# Nanobody replacements against a DUF4097 repeat protein

The target was a DUF4097 family beta strand repeat protein from Streptomyces.

Target sequence: MKLRTSNGDVTVEDARGGAIDARTSNGEMTIDTAAPQNIKARTTNGNLTVTAPPATDRISADDSQGDKEVAFKDDPSGKYRLDLSTTNGDLTVGPGD

Starting nanobody, numbered sequentially: QVQLQESGGGLVQAGGSLRLSCAASGSSLSDYNVGWYRQAPGKLRELVAAIYTRGETNYADSVKGRFTISRDNAKNTVYLQMNSLKAEDTAVYYCNADRTRRREDYDYWGQGTQVTVSS

Co-folded model of the target and the binder:
Amino acid sequence: MKLRTSNGDVTVEDARGGAIDARTSNGEMTIDTAAPQNIKARTTNGNLTVTAPPATDRISADDSQGDKEVAFKDDPSGKYRLDLSTTNGDLTVGPGD
Amino acid sequence: QVQLQESGGGLVQAGGSLRLSCAASGSSLSDYNVGWYRQAPGKLRELVAAIYTRGETNYADSVKGRFTISRDNAKNTVYLQMNSLKAEDTAVYYCNADRTRRREDYDYWGQGTQVTVSS
Repeated sequence: MKLRTSNGDVTVEDARGGAIDARTSNGEMTIDTAAPQNIKARTTNGNLTVTAPPATDRISADDSQGDKEVAFKDDPSGKYRLDLSTTNGDLTVGPGD
Repeated sequence: QVQLQESGGGLVQAGGSLRLSCAASGSSLSDYNVGWYRQAPGKLRELVAAIYTRGETNYADSVKGRFTISRDNAKNTVYLQMNSLKAEDTAVYYCNADRTRRREDYDYWGQGTQVTVSS
């Protein structure tokens, strides 16, 4: 799944496999997955929220100017990769409720 | 700053048990996500078990049902109870602490403790 916009929010709900590659410049990005999978998600000016099942994934979470909450530990040997970044927004990744 | 000290490693026969300890000084571990990692020669370091600040736990598939991570706030210590040990569990085990909410990307590692499981 590839999602690209410049000025719009990106919302992915209940994804159950297949890689996610999502990018916007000026918008909120919310990704909710129901199964372990590769996630690449980027925004420049917006919050990035990823909710995923607990797993032992490889995690890269970069946030230059905002607050970062990462509620998973990185596993360098993980099968899947979460590659997440925003510049001017908050970044949250975790299991959710 | 947090300093971590592992202990409890050693030589054990397959099917046996060990309890590893990760004792902390400098700050309370209750403010940190704590994980046990292991690394065997020639292999990547892998996450074995984690306990998060809210008490939720997570385990590698290879150890589920055999290993238990726990926290003792009074002793500022995190434990890894390892039961039904197998030869493939042989590795150096490391304790790692990081914060869920952080602006700086750094974490704290212990020195490691060797676990060797013989047939």

All structures and binding outcomes were predicted computationally rather than measured.

## The CDR loops along target residues K68 to K73

The first candidate carried N33P in CDR1, where the asparagine lay against target K73 and hydrogen-bonded to it through its backbone. It ranked lower than the starting design and could not be placed reliably on the target. Proline may have distorted that backbone.

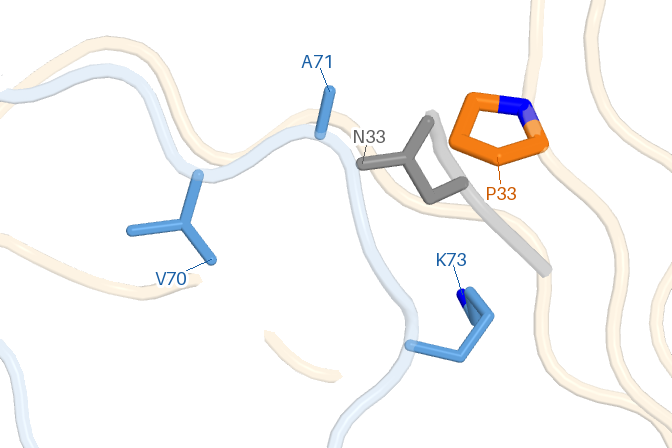
N33P near target V70, A71 and K73, with the old side chain gray, the new one orange and target residues blue. Each close-up shows one of several predicted models, with close polar atoms joined by dashes; the description keeps to bonds found in a majority of the models.

V34Q and T100E came together. V34 grazed target K73, while T100 in CDR3 touched target A71 and paired backbones with V70. The ranking was essentially unchanged, and neither was kept. E100 preserved both contacts and added packing on target E69, a gain possibly offset by their like charges.

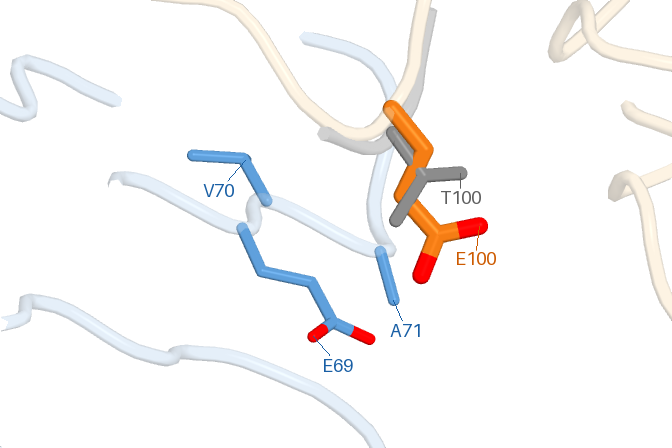
T100E with target E69, V70 and A71.

Next came E56Y in CDR2 and D105E in CDR3. E56 scarcely reached target P95, and D105 formed a salt bridge with target K68 near the acidic D62. This was a better predicted binder and became the best design so far. Y56 packed on P95, E105 kept the bridge without the nearby like charge, and binder R102 gained a bridge to target D67. Either replacement could have been responsible.

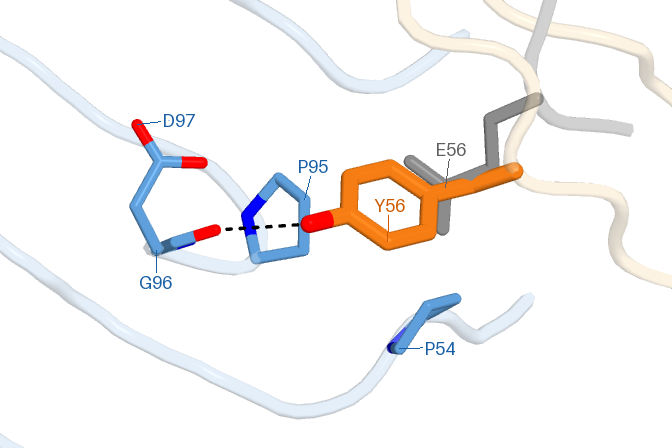
E56Y with target P54, P95, G96 and D97.

N33L, D98T and R101S altered the asparagine against target K73, the aspartate salt-bridged to it, and an arginine brushing target K68. The candidate ranked far lower, with no dependable binding geometry. Losing the lysine's charge partner was a plausible cause, though not an isolated one.

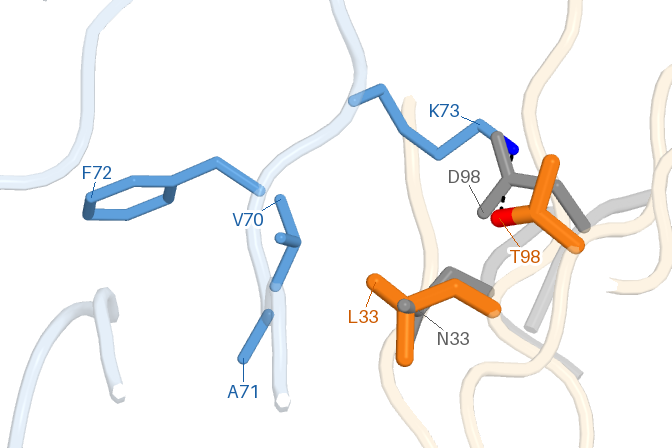
N33L and D98T with target V70 to K73.

N33T and V34I changed neighbors that contacted target K73, closely and marginally respectively. A poorer predicted binder resulted. Both positions retained their contacts, and binder T100 lost packing on target V70, which offered little explanation.

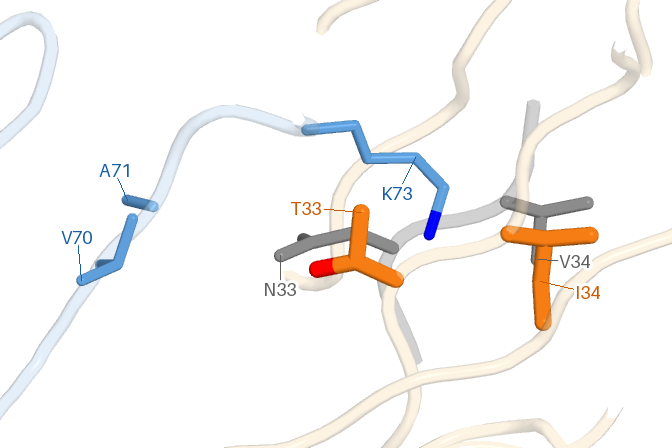
N33T and V34I with target V70, A71 and K73.

Y52W was combined with D98Q and R101W. Y52 in CDR2 rested on target A71, F72 and K73 and hydrogen-bonded to the K73 backbone; D98 bridged to K73, and R101 skimmed K68. The ranking fell sharply, and the pose was uncertain. Removing both the tyrosine hydroxyl and the aspartate charge may have undermined the grip on K73.

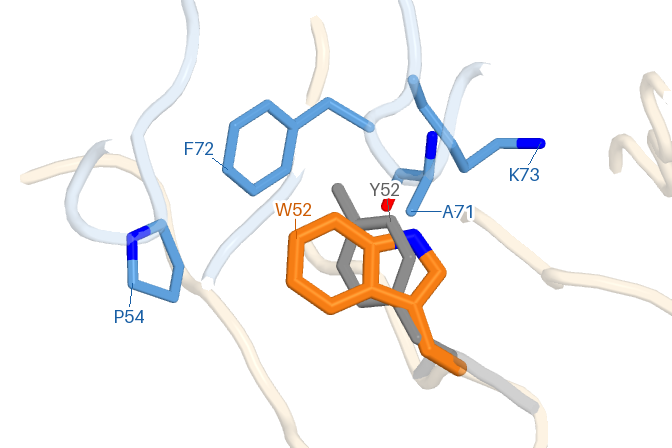
Y52W, overlaid on the earlier pose, with target P54 and A71 to K73.

G35N, Y52F and R103Q replaced a glycine just within reach of target K73, the same tyrosine, and an arginine bonded to the target Q65 backbone. This was a much poorer predicted binder, lacking a credible pose. The missing hydroxyl or crowding at position 35 could have contributed.

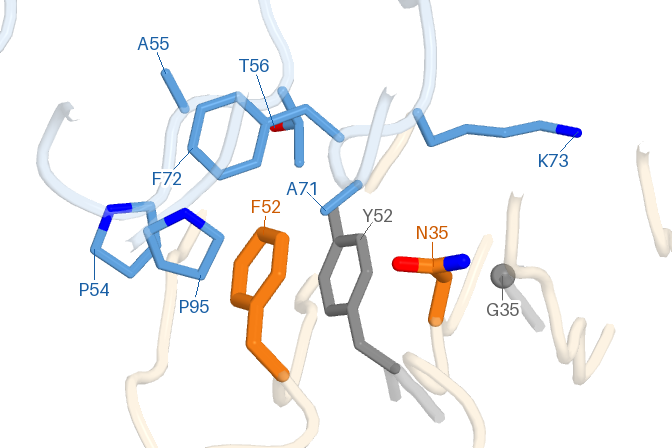
Y52F and G35N with target residues including P54, F72 and K73.

## CDR2 and CDR3 around target P54, E69 and P95

The next candidate carried N58L, T100N and E105D. N58 touched target P54 and A55 and bonded to the A55 backbone, T100 now lay on target K68 and V70, and E105 bridged to K68. It ranked far higher and became the best design so far.

L58 traded the hydrogen bond for packing that extended to target T56. N100 hydrogen-bonded to target E69, packed on E69 and A71, and paired backbones with V70, while the restored D105 had no persistent contact. Binder N96 and R101 gained contacts, and N33 and Y52 lost some packing. Leucine plausibly suited the largely nonpolar patch and asparagine the nearby acid, but their contributions were not separated.

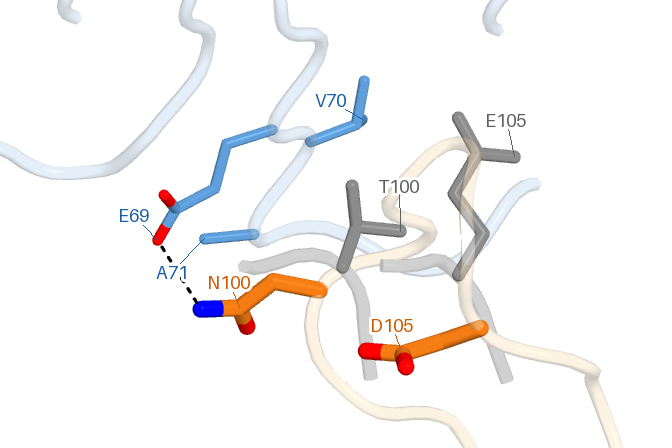
T100N and E105D with target E69, V70 and A71, the old binder overlaid on the new pose.

Y56R, L58R and N96Y followed. Y56 sat on target P54 and P95, L58 covered P54 to T56, and N96 hydrogen-bonded to target K73. The candidate ranked much lower, and no trustworthy complex emerged. Arginines may have suited the proline-rich surface poorly, or tyrosine may have crowded K73.

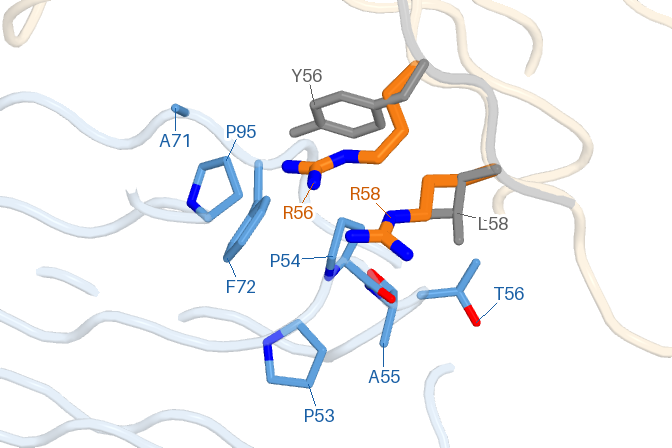
L58R and Y56R, overlaid on the earlier pose, with target residues including P54, T56 and P95.

R54W alone replaced a CDR2 arginine that hydrogen-bonded to the target G96 backbone. It gave a better predicted binder and was carried forward. W54 took over packing on target P95 from Y56, probably because its broad aromatic face suited the proline ring.

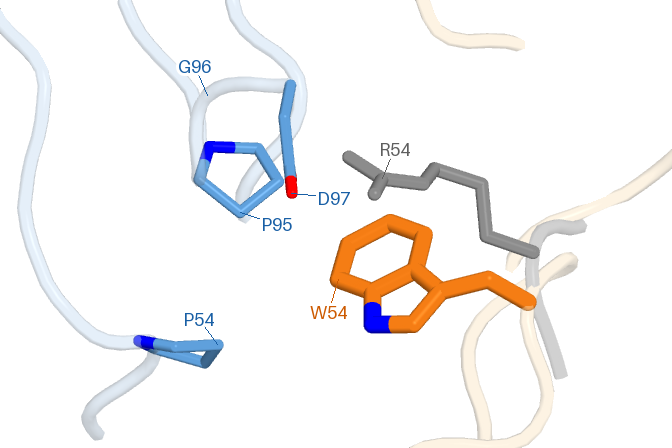
R54W with target P54, P95, G96 and D97.

## The surroundings of target K73 and P54

Y52L removed the tyrosine lying on target F72 and K73 and bonded to the K73 backbone. The candidate ranked far below the best design so far and had no well-defined pose. This single replacement suggested that the ring, the hydroxyl or both were needed.

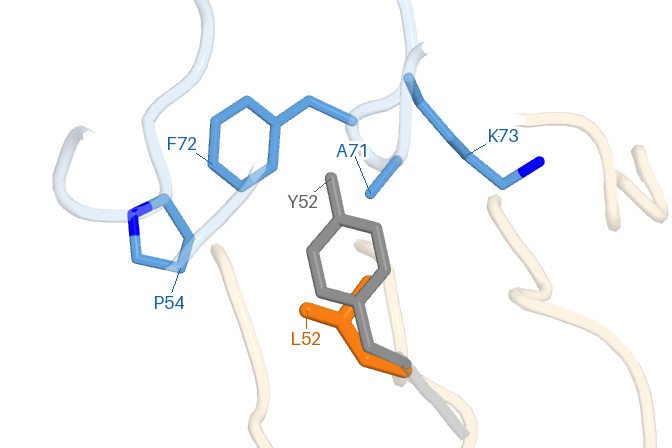
Y52L, overlaid on the earlier pose, with target P54 and A71 to K73.

G35L changed the CDR1 glycine that scarcely contacted target K73. The result was a much poorer predicted binder. L35 packed on K73, and binder L47 and W54 gained packing, but hydrogen bonds from binder N33, Y37 and R45 to target K73, D74 and S77, respectively, disappeared. The added bulk probably shifted the partners out of alignment.

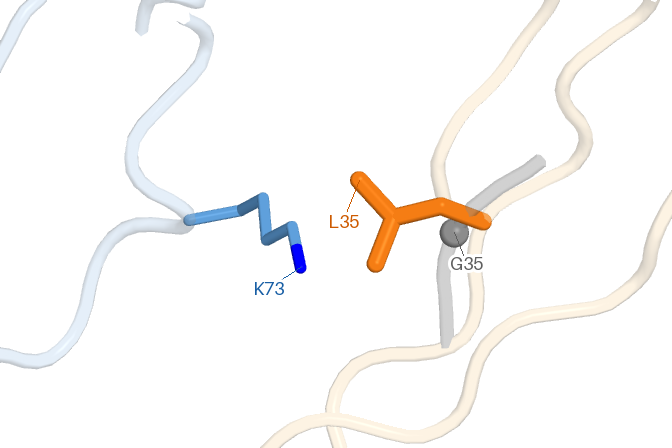
G35L with target K73.

L58F replaced the leucine covering target P54, A55 and T56, and it ranked lower. F58 touched the same residues, while binder L44 gained packing on target S77 and R45 lost its hydrogen bond there. The larger ring may have displaced the framework.

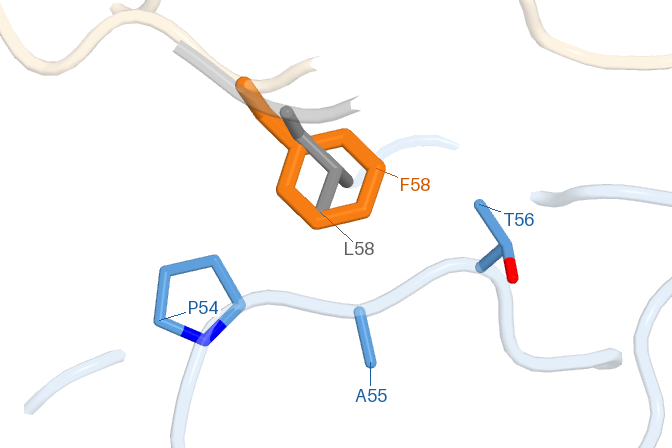
L58F with target P54, A55 and T56.

Y56F and R101Y changed a tyrosine resting on target P54 and an arginine grazing target E69. Together they made a poorer predicted binder. F56 still packed on P54, Y101 made only glancing contacts, and packing on target K73 passed from binder L47 to N33. These changes gave no clear cause.

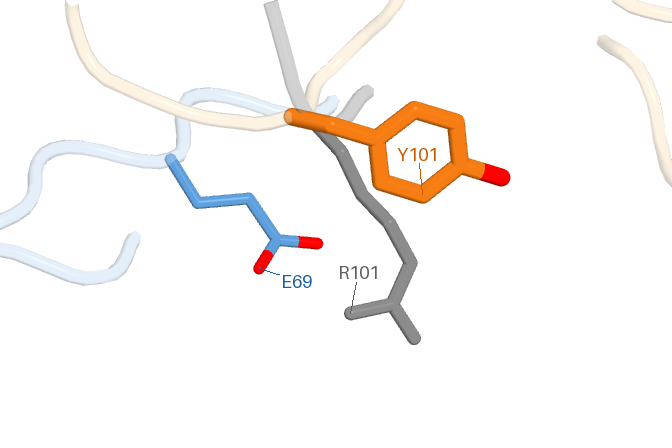
R101Y with target E69.

V34I, Y52S and D98L altered residues that respectively brushed target K73, packed and hydrogen-bonded there, and bridged to its charge. The ranking dropped steeply, with no reliable placement. As with earlier changes at positions 52 and 98, a weakened hold on K73 was the likely reason.

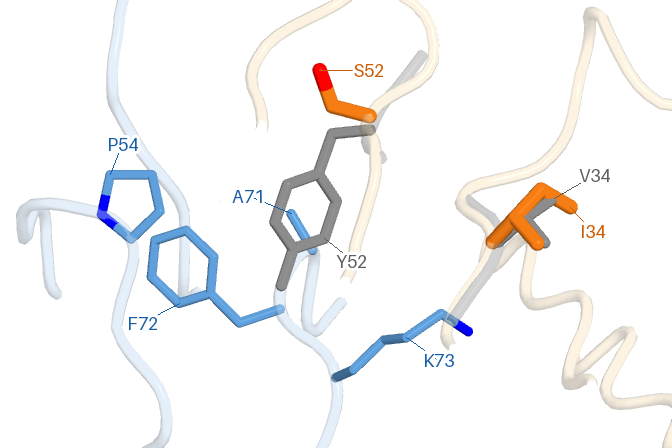
Y52S and V34I, overlaid on the earlier pose, with target P54 and A71 to K73.

Y59N replaced a CDR2 tyrosine in marginal contact with target T56. It ranked about level and was not kept. N59 made no lasting contact, although binder Y52 and W54 gained packing on target A71 and F72, respectively. The position appeared peripheral.

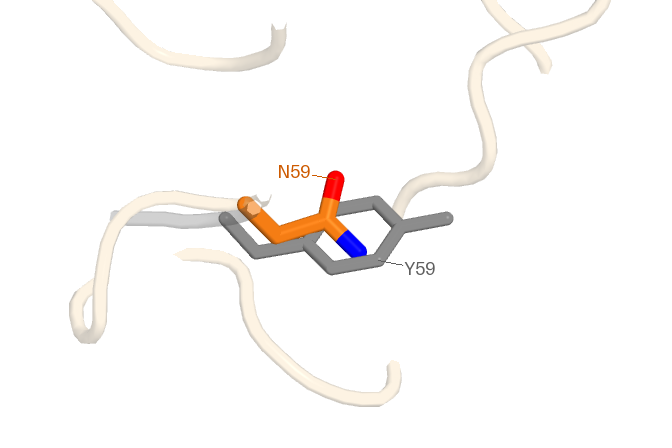
Y59N, with no target residue near enough to draw.

## The complete interface

The best design overall carried R54W, E56Y, N58L and T100N. It ranked far higher than the start, with a confidently predicted interface.

Final sequence: QVQLQESGGGLVQAGGSLRLSCAASGSSLSDYNVGWYRQAPGKLRELVAAIYTWGYTLYADSVKGRFTISRDNAKNTVYLQMNSLKAEDTAVYYCNADRNRRREDYDYWGQGTQVTVSS

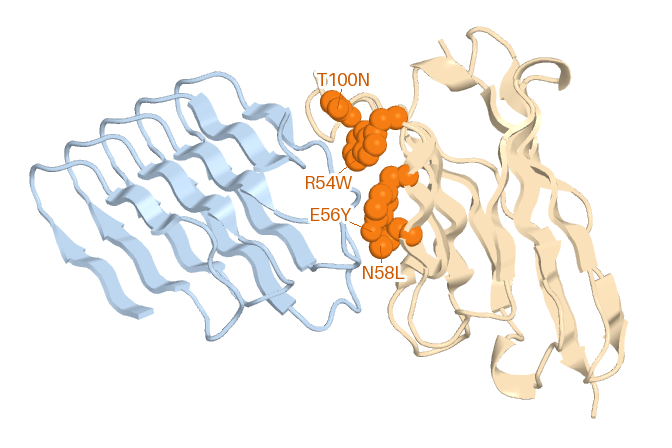
The final complex, with the target pale blue, the binder pale orange and side chains differing from the start as orange spheres.

The predictions favored a binder organized around target K73, with acidic D98 pairing with its charge, N33 and N96 providing hydrogen bonds, and Y52 supplying a ring and a bond to its backbone. Framework Y37, R45 and L47 extended the interface to target D74, D75 and S77, and were never varied. Target P54 to T56 and P95 were best served by aromatic side chains at binder positions 54 and 56 and leucine at 58. Neutral, polar N100 lay against target E69 and A71 in the best design.

The predictions disfavored proline at binder position 33, bulk at 35 and phenylalanine at 58. Every candidate that replaced Y52 or D98 ranked far lower, although D98 was never changed alone. Extra packing did not appear to compensate for losing the hydrogen bonds along target K73 to S77.